# Mutating a minibinder against a Rhodococcus thioesterase domain-containing protein

The target is a thioesterase domain-containing protein from Rhodococcus.

Target sequence: MSTDGRTVVDSKRGELPLESDAPYGCEDDEAWREWANNLTASKELGLVCRHIDSGTACFALPDSKMAVNPNGASHGGLVAAAIDQAMGIVSVTVMPDLMVCVTSTLNLQYHLPSYFPLSIEARVARSGRALIFVDVEVKDCEQNICVRGQGTMVPRRVVTT

Starting binder sequence: MEEVLEKLKEAAEKGDLTFEDLIALLEEFKEDIDEDDYELLKDMLEEGAENGQLNPAIKYNFIKDIAIAVGDPEEAFEIFN

Folding the sequences together gives this model.
């Protein structure tokens, strides 16, 4: 098994550790950002984590060729997907080891047209035993609040493959 | 426990519950819910009301989250879809 020299050659992304374990308990922002930015959904959305701490995270959504409405504003569905991804990421920062989350509810209010580049701020407003309540704000480059979001996330134990 | 979850699902399907009805429903199960989850649910409901967003879908989701907090999340997901 030359095993695969490809594994060695492919180290640029760590063999796509799809949904790899979060760096639970680590206080290093870089480790958390690396984990968040290597998630498949983050890469496909173009969502980039800029800062992440326990219970708070900031993301950039700088551009997407597919993400504009005919009027040039960002597509609301893409923004919703980015918000959901951000809520999931920030929720993991307050969970124990080997826990992930699923979305129970997602509620959004679109206040203004969202023109790229956008920033997304996600914050755990309250964390309980069964539920995590997350608030999100999406702002444009002039700091106008374009979208507000609220969601509840449910911790789930990682299921063996 | 399945009887409690079915009661909650039936309440969620009505769609005409007022804010006061939803608070009363939450208070009915307060002693069965972890205190942090209870405060979370109360905050969620108050924020929804403040934002003018207590439509039938939001009410359904609120009651589903009560069911998750009272019981087994997997069982609640199965019953509520």
């Amino acid at each position: 098994m030359s095993t695969d020299g490809r594994t060695v050659v492919d180290s640029k992304r760590g063999e796509l550790p799809l949904e790899s374990d979060a760096p639970y308990g680590c206080e290093d922002d870089e480790a958390w950002r690396e984990w968040a930015n290597n998630l498949t959904a983050s890469k496909e959305l173009g969502l980039v984590c800029r800062h992440i701490d326990s219970g708070t995270a900031c993301f950039a959504l700088p551009d997407s060729k597919m993400a504009v409405n005919p009027n040039g504003a960002s597509h609301g569905g893409l923004v919703a997907a980015a918000i959901d991804q951000a809520m999931g990421i920030v929720s993991v920062t307050v969970m124990p080891d080997l826990m992930v989350c699923v979305t129970s509810t997602l509620n959004l209010q679109y206040h203004l047209p969202s023109y790229f580049p956008l920033s997304i701020e996600a914050r755990v407003a309250r964390s309980g035993r069964a539920l995590i309540f997350v608030d999100v704000e999406v702002k444009d480059c002039e700091q106008n609040i374009c979208v507000r979001g609220q969601g509840t996330m449910v911790p789930r134990r990682v299921v063996t493959t | 426990m399945e009887e409690v979850l079915e009661k909650l699902k039936e309440a969620a399907e009505k769609g005409d519950l007022t804010f006061e009805d939803l608070i009363a429903l939450l208070e009915e199960f307060k002693e069965d819910i972890d205190e942090d989850d209870y405060e979370l649910l109360k905050d969620m409901l108050e924020e929804g009301a403040e934002n003018g967003q207590l439509n039938p879908a939001i009410k359904y989701n609120f009651i589903k989250d009560i069911a998750i907090a009272v019981g087994d999340p997997e069982e609640a997901f199965e019953i509520f879809n």

Every structure and binding outcome here is a prediction, with no experimental measurement behind it.

## 1. Leu41 to Met, Ala69 to Met

With Leu41 and Ala69 both changed to Met, predicted affinity decreases sharply. In the starting design, our first template, Leu41 on helix 3 rests against target Leu131, and Ala69 on helix 4 grazes target Ala130 and Leu131. The mutant cannot be placed reliably, perhaps because longer side chains crowd this target loop.

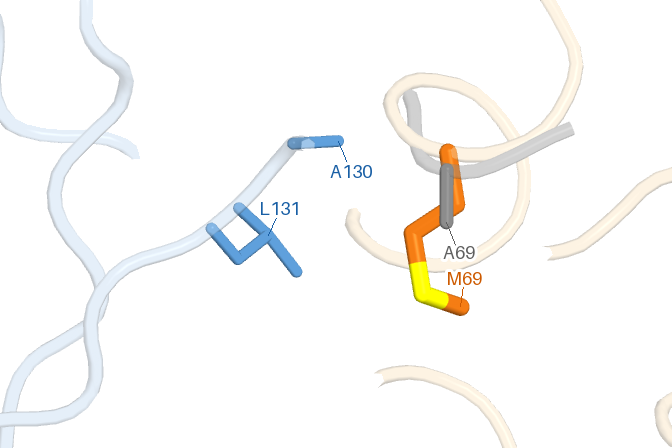
Ala69 to Met, with the old side chain in gray, the new one in orange, and target Ala130 and Leu131 in blue. Throughout, dashed lines are the polar contacts of just the one model drawn; the text follows the consensus of the predictions, so the two can differ.

## 2. Leu40 to Gln, Asp65 to Ser

Changing Leu40 to Gln and Asp65 to Ser gives a mutant predicted to bind worse. Leu40, on helix 3, lies against target Arg126 and the hydrophobic Leu131, Ile132 and Phe133, whereas polar Gln reaches only Arg126 and Ser127. On helix 4, Ser65 lacks Asp's hydrogen bonds to target Ser104 and Thr152. Either loss could matter.

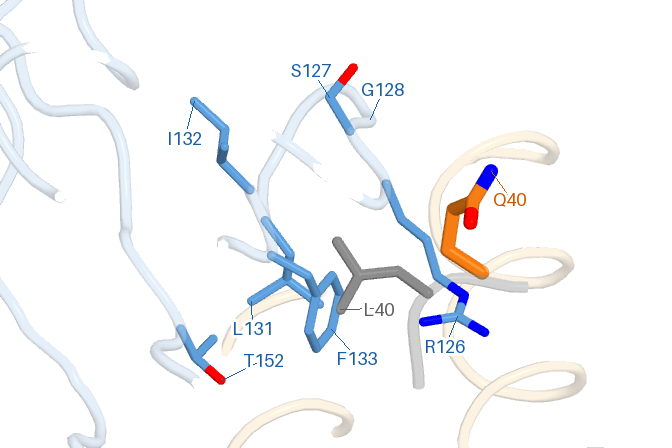
Leu40 to Gln, with target residues including Arg126, Ser127, Leu131 and Phe133.

## 3. Leu40 to Met, Met44 to Tyr

The mutant carrying Leu40 to Met and Met44 to Tyr is expected to be a weaker binder. Met40 keeps most of Leu's contacts but misses target Ile132. One helical turn along, Tyr44 stays on target Phe133 and trades contact with Thr152 for a hydrogen bond to Asn107. The new bond may not make up for a poorer fit at either position.

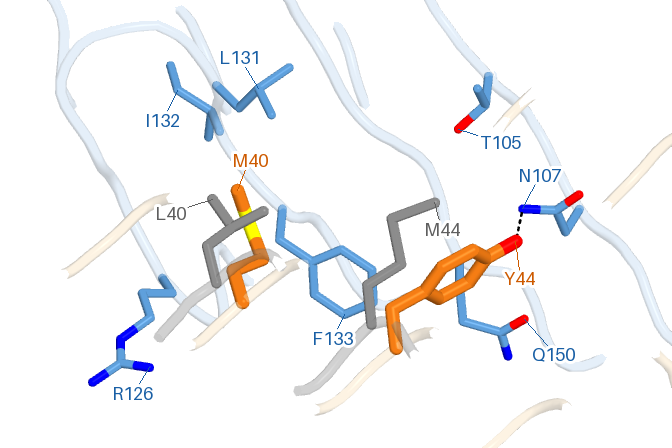
Leu40 to Met and Met44 to Tyr, near target Asn107, Arg126, Leu131 and Phe133.

## 4. Leu40 to Phe, Glu47 to Ser

Pairing Leu40 to Phe with Glu47 to Ser decreases predicted affinity. Ser removes a negative charge near target Asp135, which should help in principle, but a rigid aromatic ring may not fit Leu40's place between target Arg126 and Phe133. No dependable model of the complex emerges to test that idea.

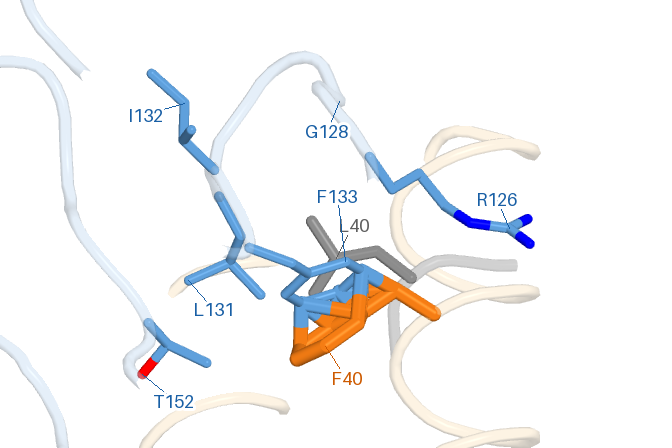
Leu40 to Phe, among target Arg126, Leu131, Ile132 and Phe133.

## 5. Asp65 to Thr, Ile68 to Gln

After Asp65 to Thr and Ile68 to Gln, the design is predicted to bind far worse. In the template, Asp65 hydrogen-bonds to target Ser104 and Thr152, while Ile68 covers target Val154. The mutant's placement is uncertain, but Thr may not reach those hydroxyls, and polar Gln is probably a poor partner for valine.

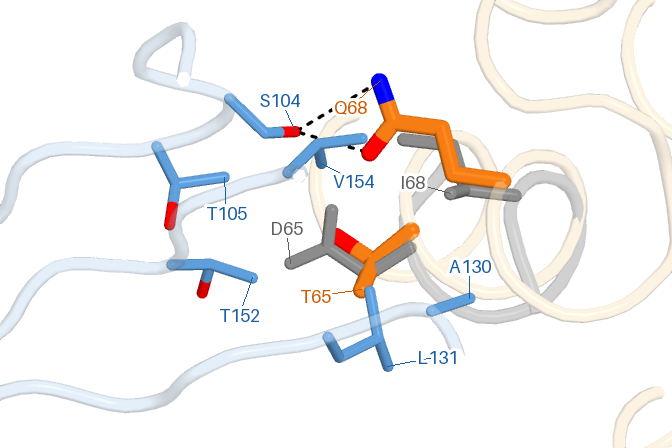
Asp65 to Thr and Ile68 to Gln, facing target Ser104, Thr152 and Val154.

## 6. Asp36 to Leu, Leu40 to Ile

With Asp36 to Leu and Leu40 to Ile, predicted affinity increases, and this mutant becomes the template. Position 36 only skims the target before and after. Ile40 keeps target Arg126 and Phe133, adds Ser127, and leaves Leu131 and Ile132. Elsewhere, binder Lys64 gains a hydrogen bond to target Ser104, while binder Asp65 loses its bonds to Ser104 and Thr152. These mixed changes do not clearly explain the gain.

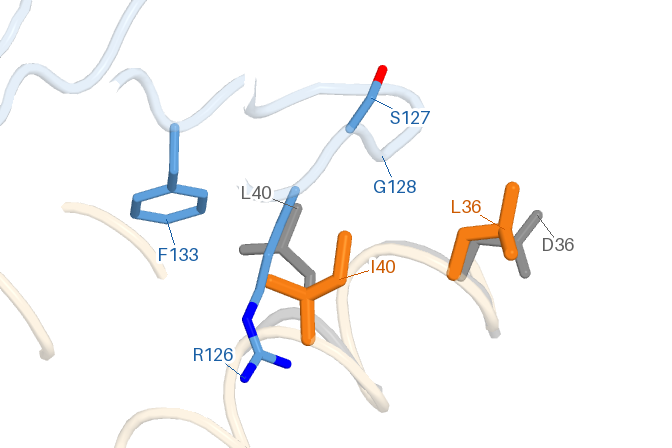
Leu40 to Ile and Asp36 to Leu near target Arg126, Ser127, Gly128 and Phe133, with the old binder laid onto the new pose.

## 7. Ile40 to Met, Asp65 to Phe

Ile40 to Met and Asp65 to Phe are expected to make a weaker binder. Contacts actually spread: Met40 adds target Leu131, and Phe65 extends beyond Leu131 to target Thr105, Phe133 and Thr152. However, binder Lys64 loses its hydrogen bond to the backbone of target Ser104, so the extra bulk may shift helix 4 out of position.

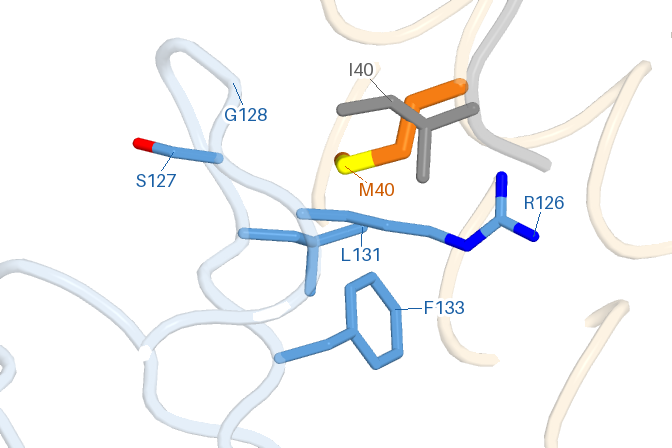
Ile40 to Met, beside target Arg126, Ser127, Leu131 and Phe133.

## 8. Ile40 to Ala, Asn61 to Ser

Ile40 to Ala with Asn61 to Ser leaves predicted affinity about the same, and the template stays. Ala40 loses target Ser127 but still meets Arg126 and Phe133, while either residue at 61 just brushes target Thr105. A large side chain at position 40 therefore seems unnecessary.

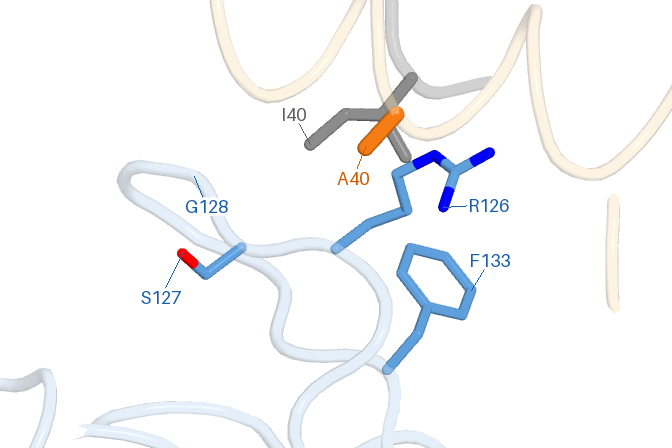
Ile40 to Ala, with target Arg126, Ser127, Gly128 and Phe133.

## 9. Ile40 to Ala, Met44 to Lys

Combining Ile40 to Ala with Met44 to Lys makes little difference to predicted binding, and neither is kept. Ala40 behaves as before. Lys44, like Met, lies against target Arg126 and Phe133, and it adds a salt bridge to target Asp135. Its positive charge also sits near that of Arg126, which may cancel the benefit.

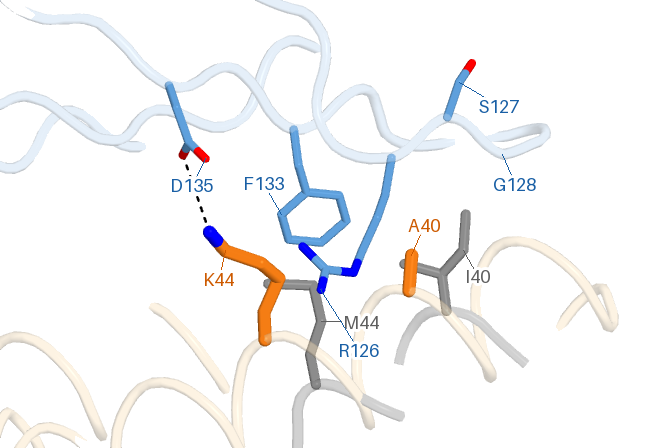
Ile40 to Ala and Met44 to Lys, near target Arg126, Phe133 and Asp135.

## 10. Met44 to Lys, Phe77 to Asp

When Met44 to Lys comes with Phe77 to Asp, predicted affinity decreases steeply, and no reliable complex is modelled. The template's Phe77, on helix 5, covers target Val102, Ser104 and Val154. A carboxylate against those valines is a plausible cause, since Lys44 is tolerated in mutant 9, although there it accompanies Ala40.

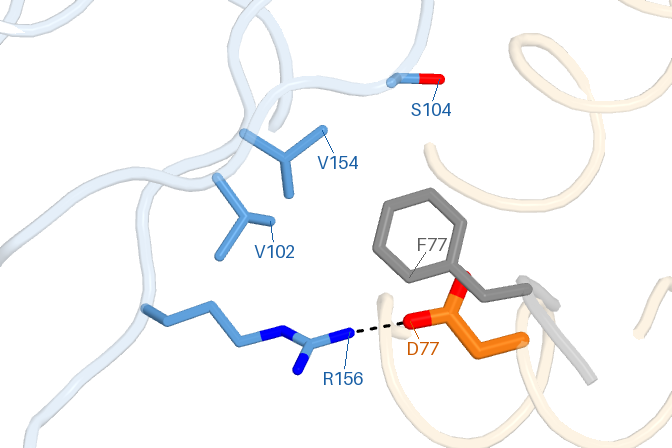
Phe77 to Asp, opposite target Val102, Ser104, Val154 and Arg156.

## 11. Asp37 to Pro, Met44 to Leu

The mutant with Asp37 to Pro and Met44 to Leu is expected to be a much weaker binder. Asp37, on helix 3, nestles into a target loop and hydrogen-bonds to the backbone of Arg129, Ala130 and Leu131. Backbone amides suit a carboxylate, and Pro offers no substitute. Branched Leu44 might also fit poorly on target Phe133, but the mutant's contacts are too uncertain to tell.

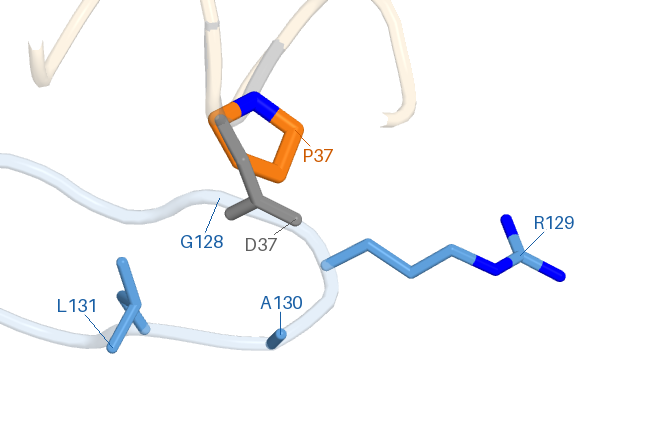
Asp37 to Pro at target Gly128, Arg129, Ala130 and Leu131, with the mutant laid onto the template's pose.

## 12. Met44 to Thr, Pro73 to Gln

Met44 to Thr and Pro73 to Gln bring a large decrease in predicted affinity. The shorter Thr44 keeps target Phe133 but loses Arg126. Gln73 stays on target Val154 and even hydrogen-bonds to the backbone of Pro155, while binder Lys64 loses a bond to target Ser104. Such modest changes leave the size of the drop unexplained.

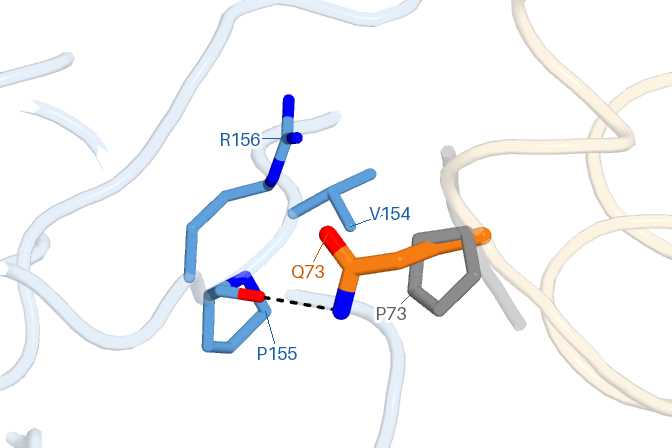
Pro73 to Gln, next to target Val154, Pro155 and Arg156.

## 13. Gly48 to Ile, Phe77 to Met

With Gly48 to Ile and Phe77 to Met, the design is predicted to bind far better and becomes the template. Position 48 has no steady target contact in either form, and Met77 keeps target Ser104 while easing away from the valines. Binder Ile40 gains target Leu131 and Ile132, though it loses Ser127. Replacing flexible Gly may stabilize helix 3, or pliable Met may let the binder settle differently. The two effects cannot be separated here.

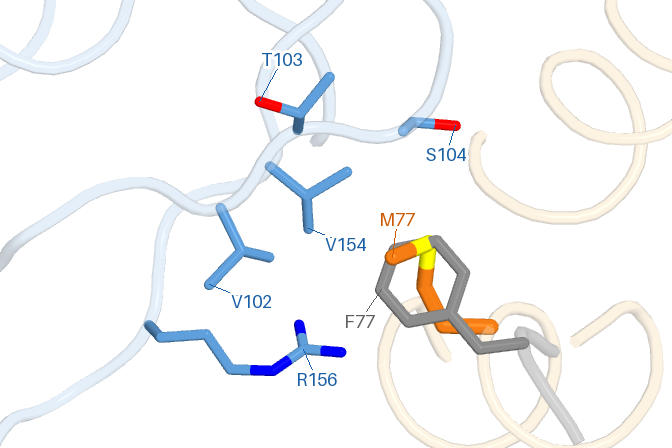
Phe77 to Met, with target residues including Val102, Ser104 and Val154.

## 14. Asp37 to Tyr, Gln53 to Leu

Changing Asp37 to Tyr and Gln53 to Leu greatly decreases predicted affinity, leaving no trustworthy picture of the complex. Bulky Tyr is unlikely to reproduce Asp37's grip on the target backbone. In a binder loop, Leu53 cannot make Gln's hydrogen bond to target Gln109. Both losses may contribute.

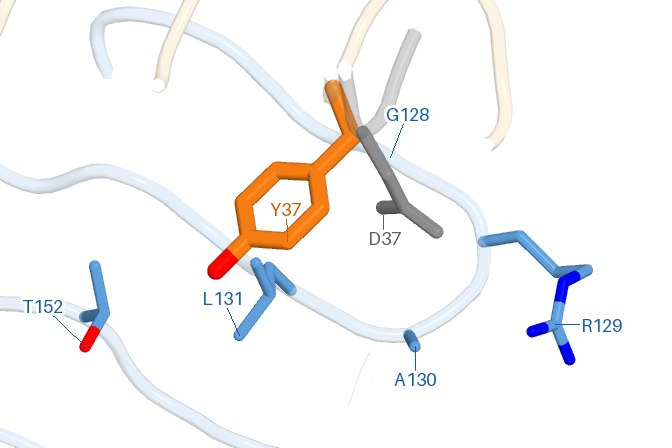
Asp37 to Tyr at target Gly128, Arg129, Ala130 and Leu131, with the mutant laid onto the template's pose.

## 15. Leu36 to Asp, Glu39 to Leu

Leu36 to Asp and Glu39 to Leu are expected to give a stronger binder, and both enter the template. The restored Asp36 remains at the fringe of the interface. Leu39 leans on target Arg126 as Glu did, perhaps favoring the arginine's nonpolar stem. Elsewhere, binder Gln53 gains a hydrogen bond to the backbone of target Leu108, and binder Met77 shifts from target Ser104 to Val102. Either mutation could be responsible.

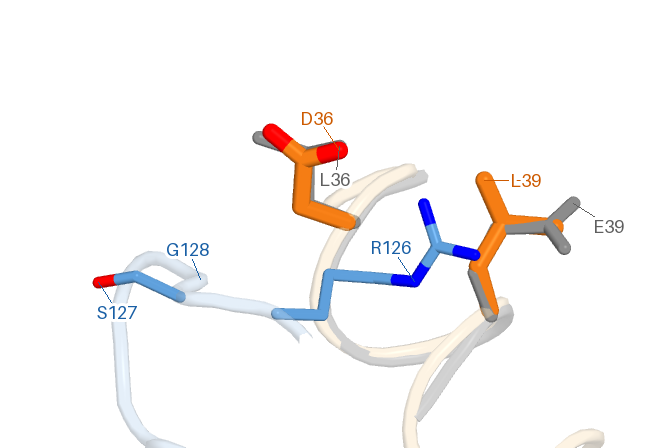
Leu36 to Asp and Glu39 to Leu, beside target Arg126, Ser127 and Gly128.

## 16. Gln53 to Ile, Lys64 to Leu

The mutant bearing Gln53 to Ile and Lys64 to Leu is predicted to bind much worse. Gln53 hydrogen-bonds to target Gln109 and the Leu108 backbone, whereas Ile finds no lasting contact. Lys64 bonds to the backbone of target Ser104, which Leu merely grazes. Binder Met77 also leaves target Val102 and Val154, suggesting that one or both polar side chains help hold the wider interface in place.

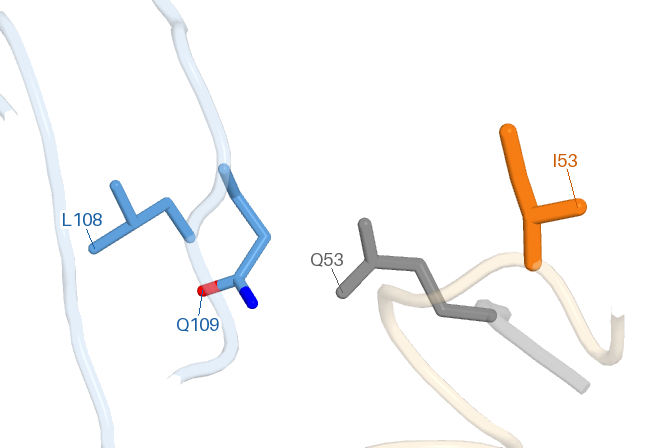
Gln53 to Ile, near target Leu108 and Gln109.

## What this target wants from a binder

The best design is mutant 15, predicted to bind far better than the start. It carries Glu39 to Leu, Leu40 to Ile, Gly48 to Ile and Phe77 to Met.

Final binder sequence: MEEVLEKLKEAAEKGDLTFEDLIALLEEFKEDIDEDDYLILKDMLEEIAENGQLNPAIKYNFIKDIAIAVGDPEEAMEIFN

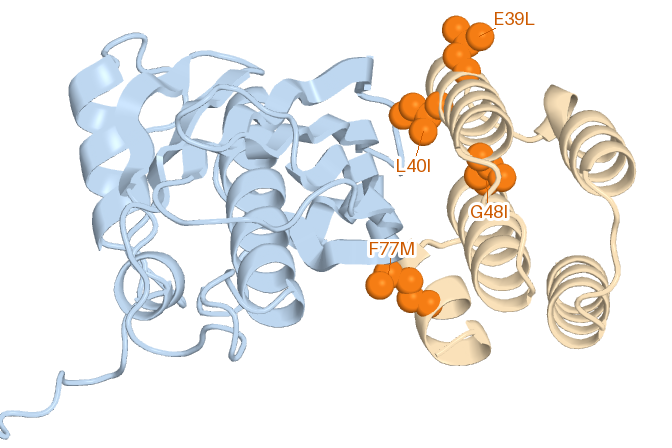
The final complex, with the target pale blue, the binder pale orange and side chains that differ from the start as orange spheres.

The predictions favor nonpolar side chains across the target's strands and adjoining loop. Binder Leu39, Ile40, Leu41 and Met44 cover the patch formed by target Arg126, Leu131 and Phe133, while binder Ile68 and Met77 cover the one around target Val102 and Val154. Position 40 suits an aliphatic residue, even one as small as Ala.

They also favor polar anchors that reach the target's backbone: binder Asp37 at the loop from Arg129 to Leu131, Gln53 at Leu108, and Lys64 at Ser104. Binder Asp43 adds a salt bridge to target Arg126, and binder Asp65 hydrogen-bonds to target Ser104 and Thr152.

Because the mutations come in pairs, lessons about single positions remain inferences. Still, the predictions argue against replacing Asp37, Gln53, Lys64 or Asp65, setting polar or charged groups against the target's valines, and putting Gln, Met or Phe at position 40. Nor do they reward extra contact for its own sake, as the designs with an aromatic ring at 44 or 65 show.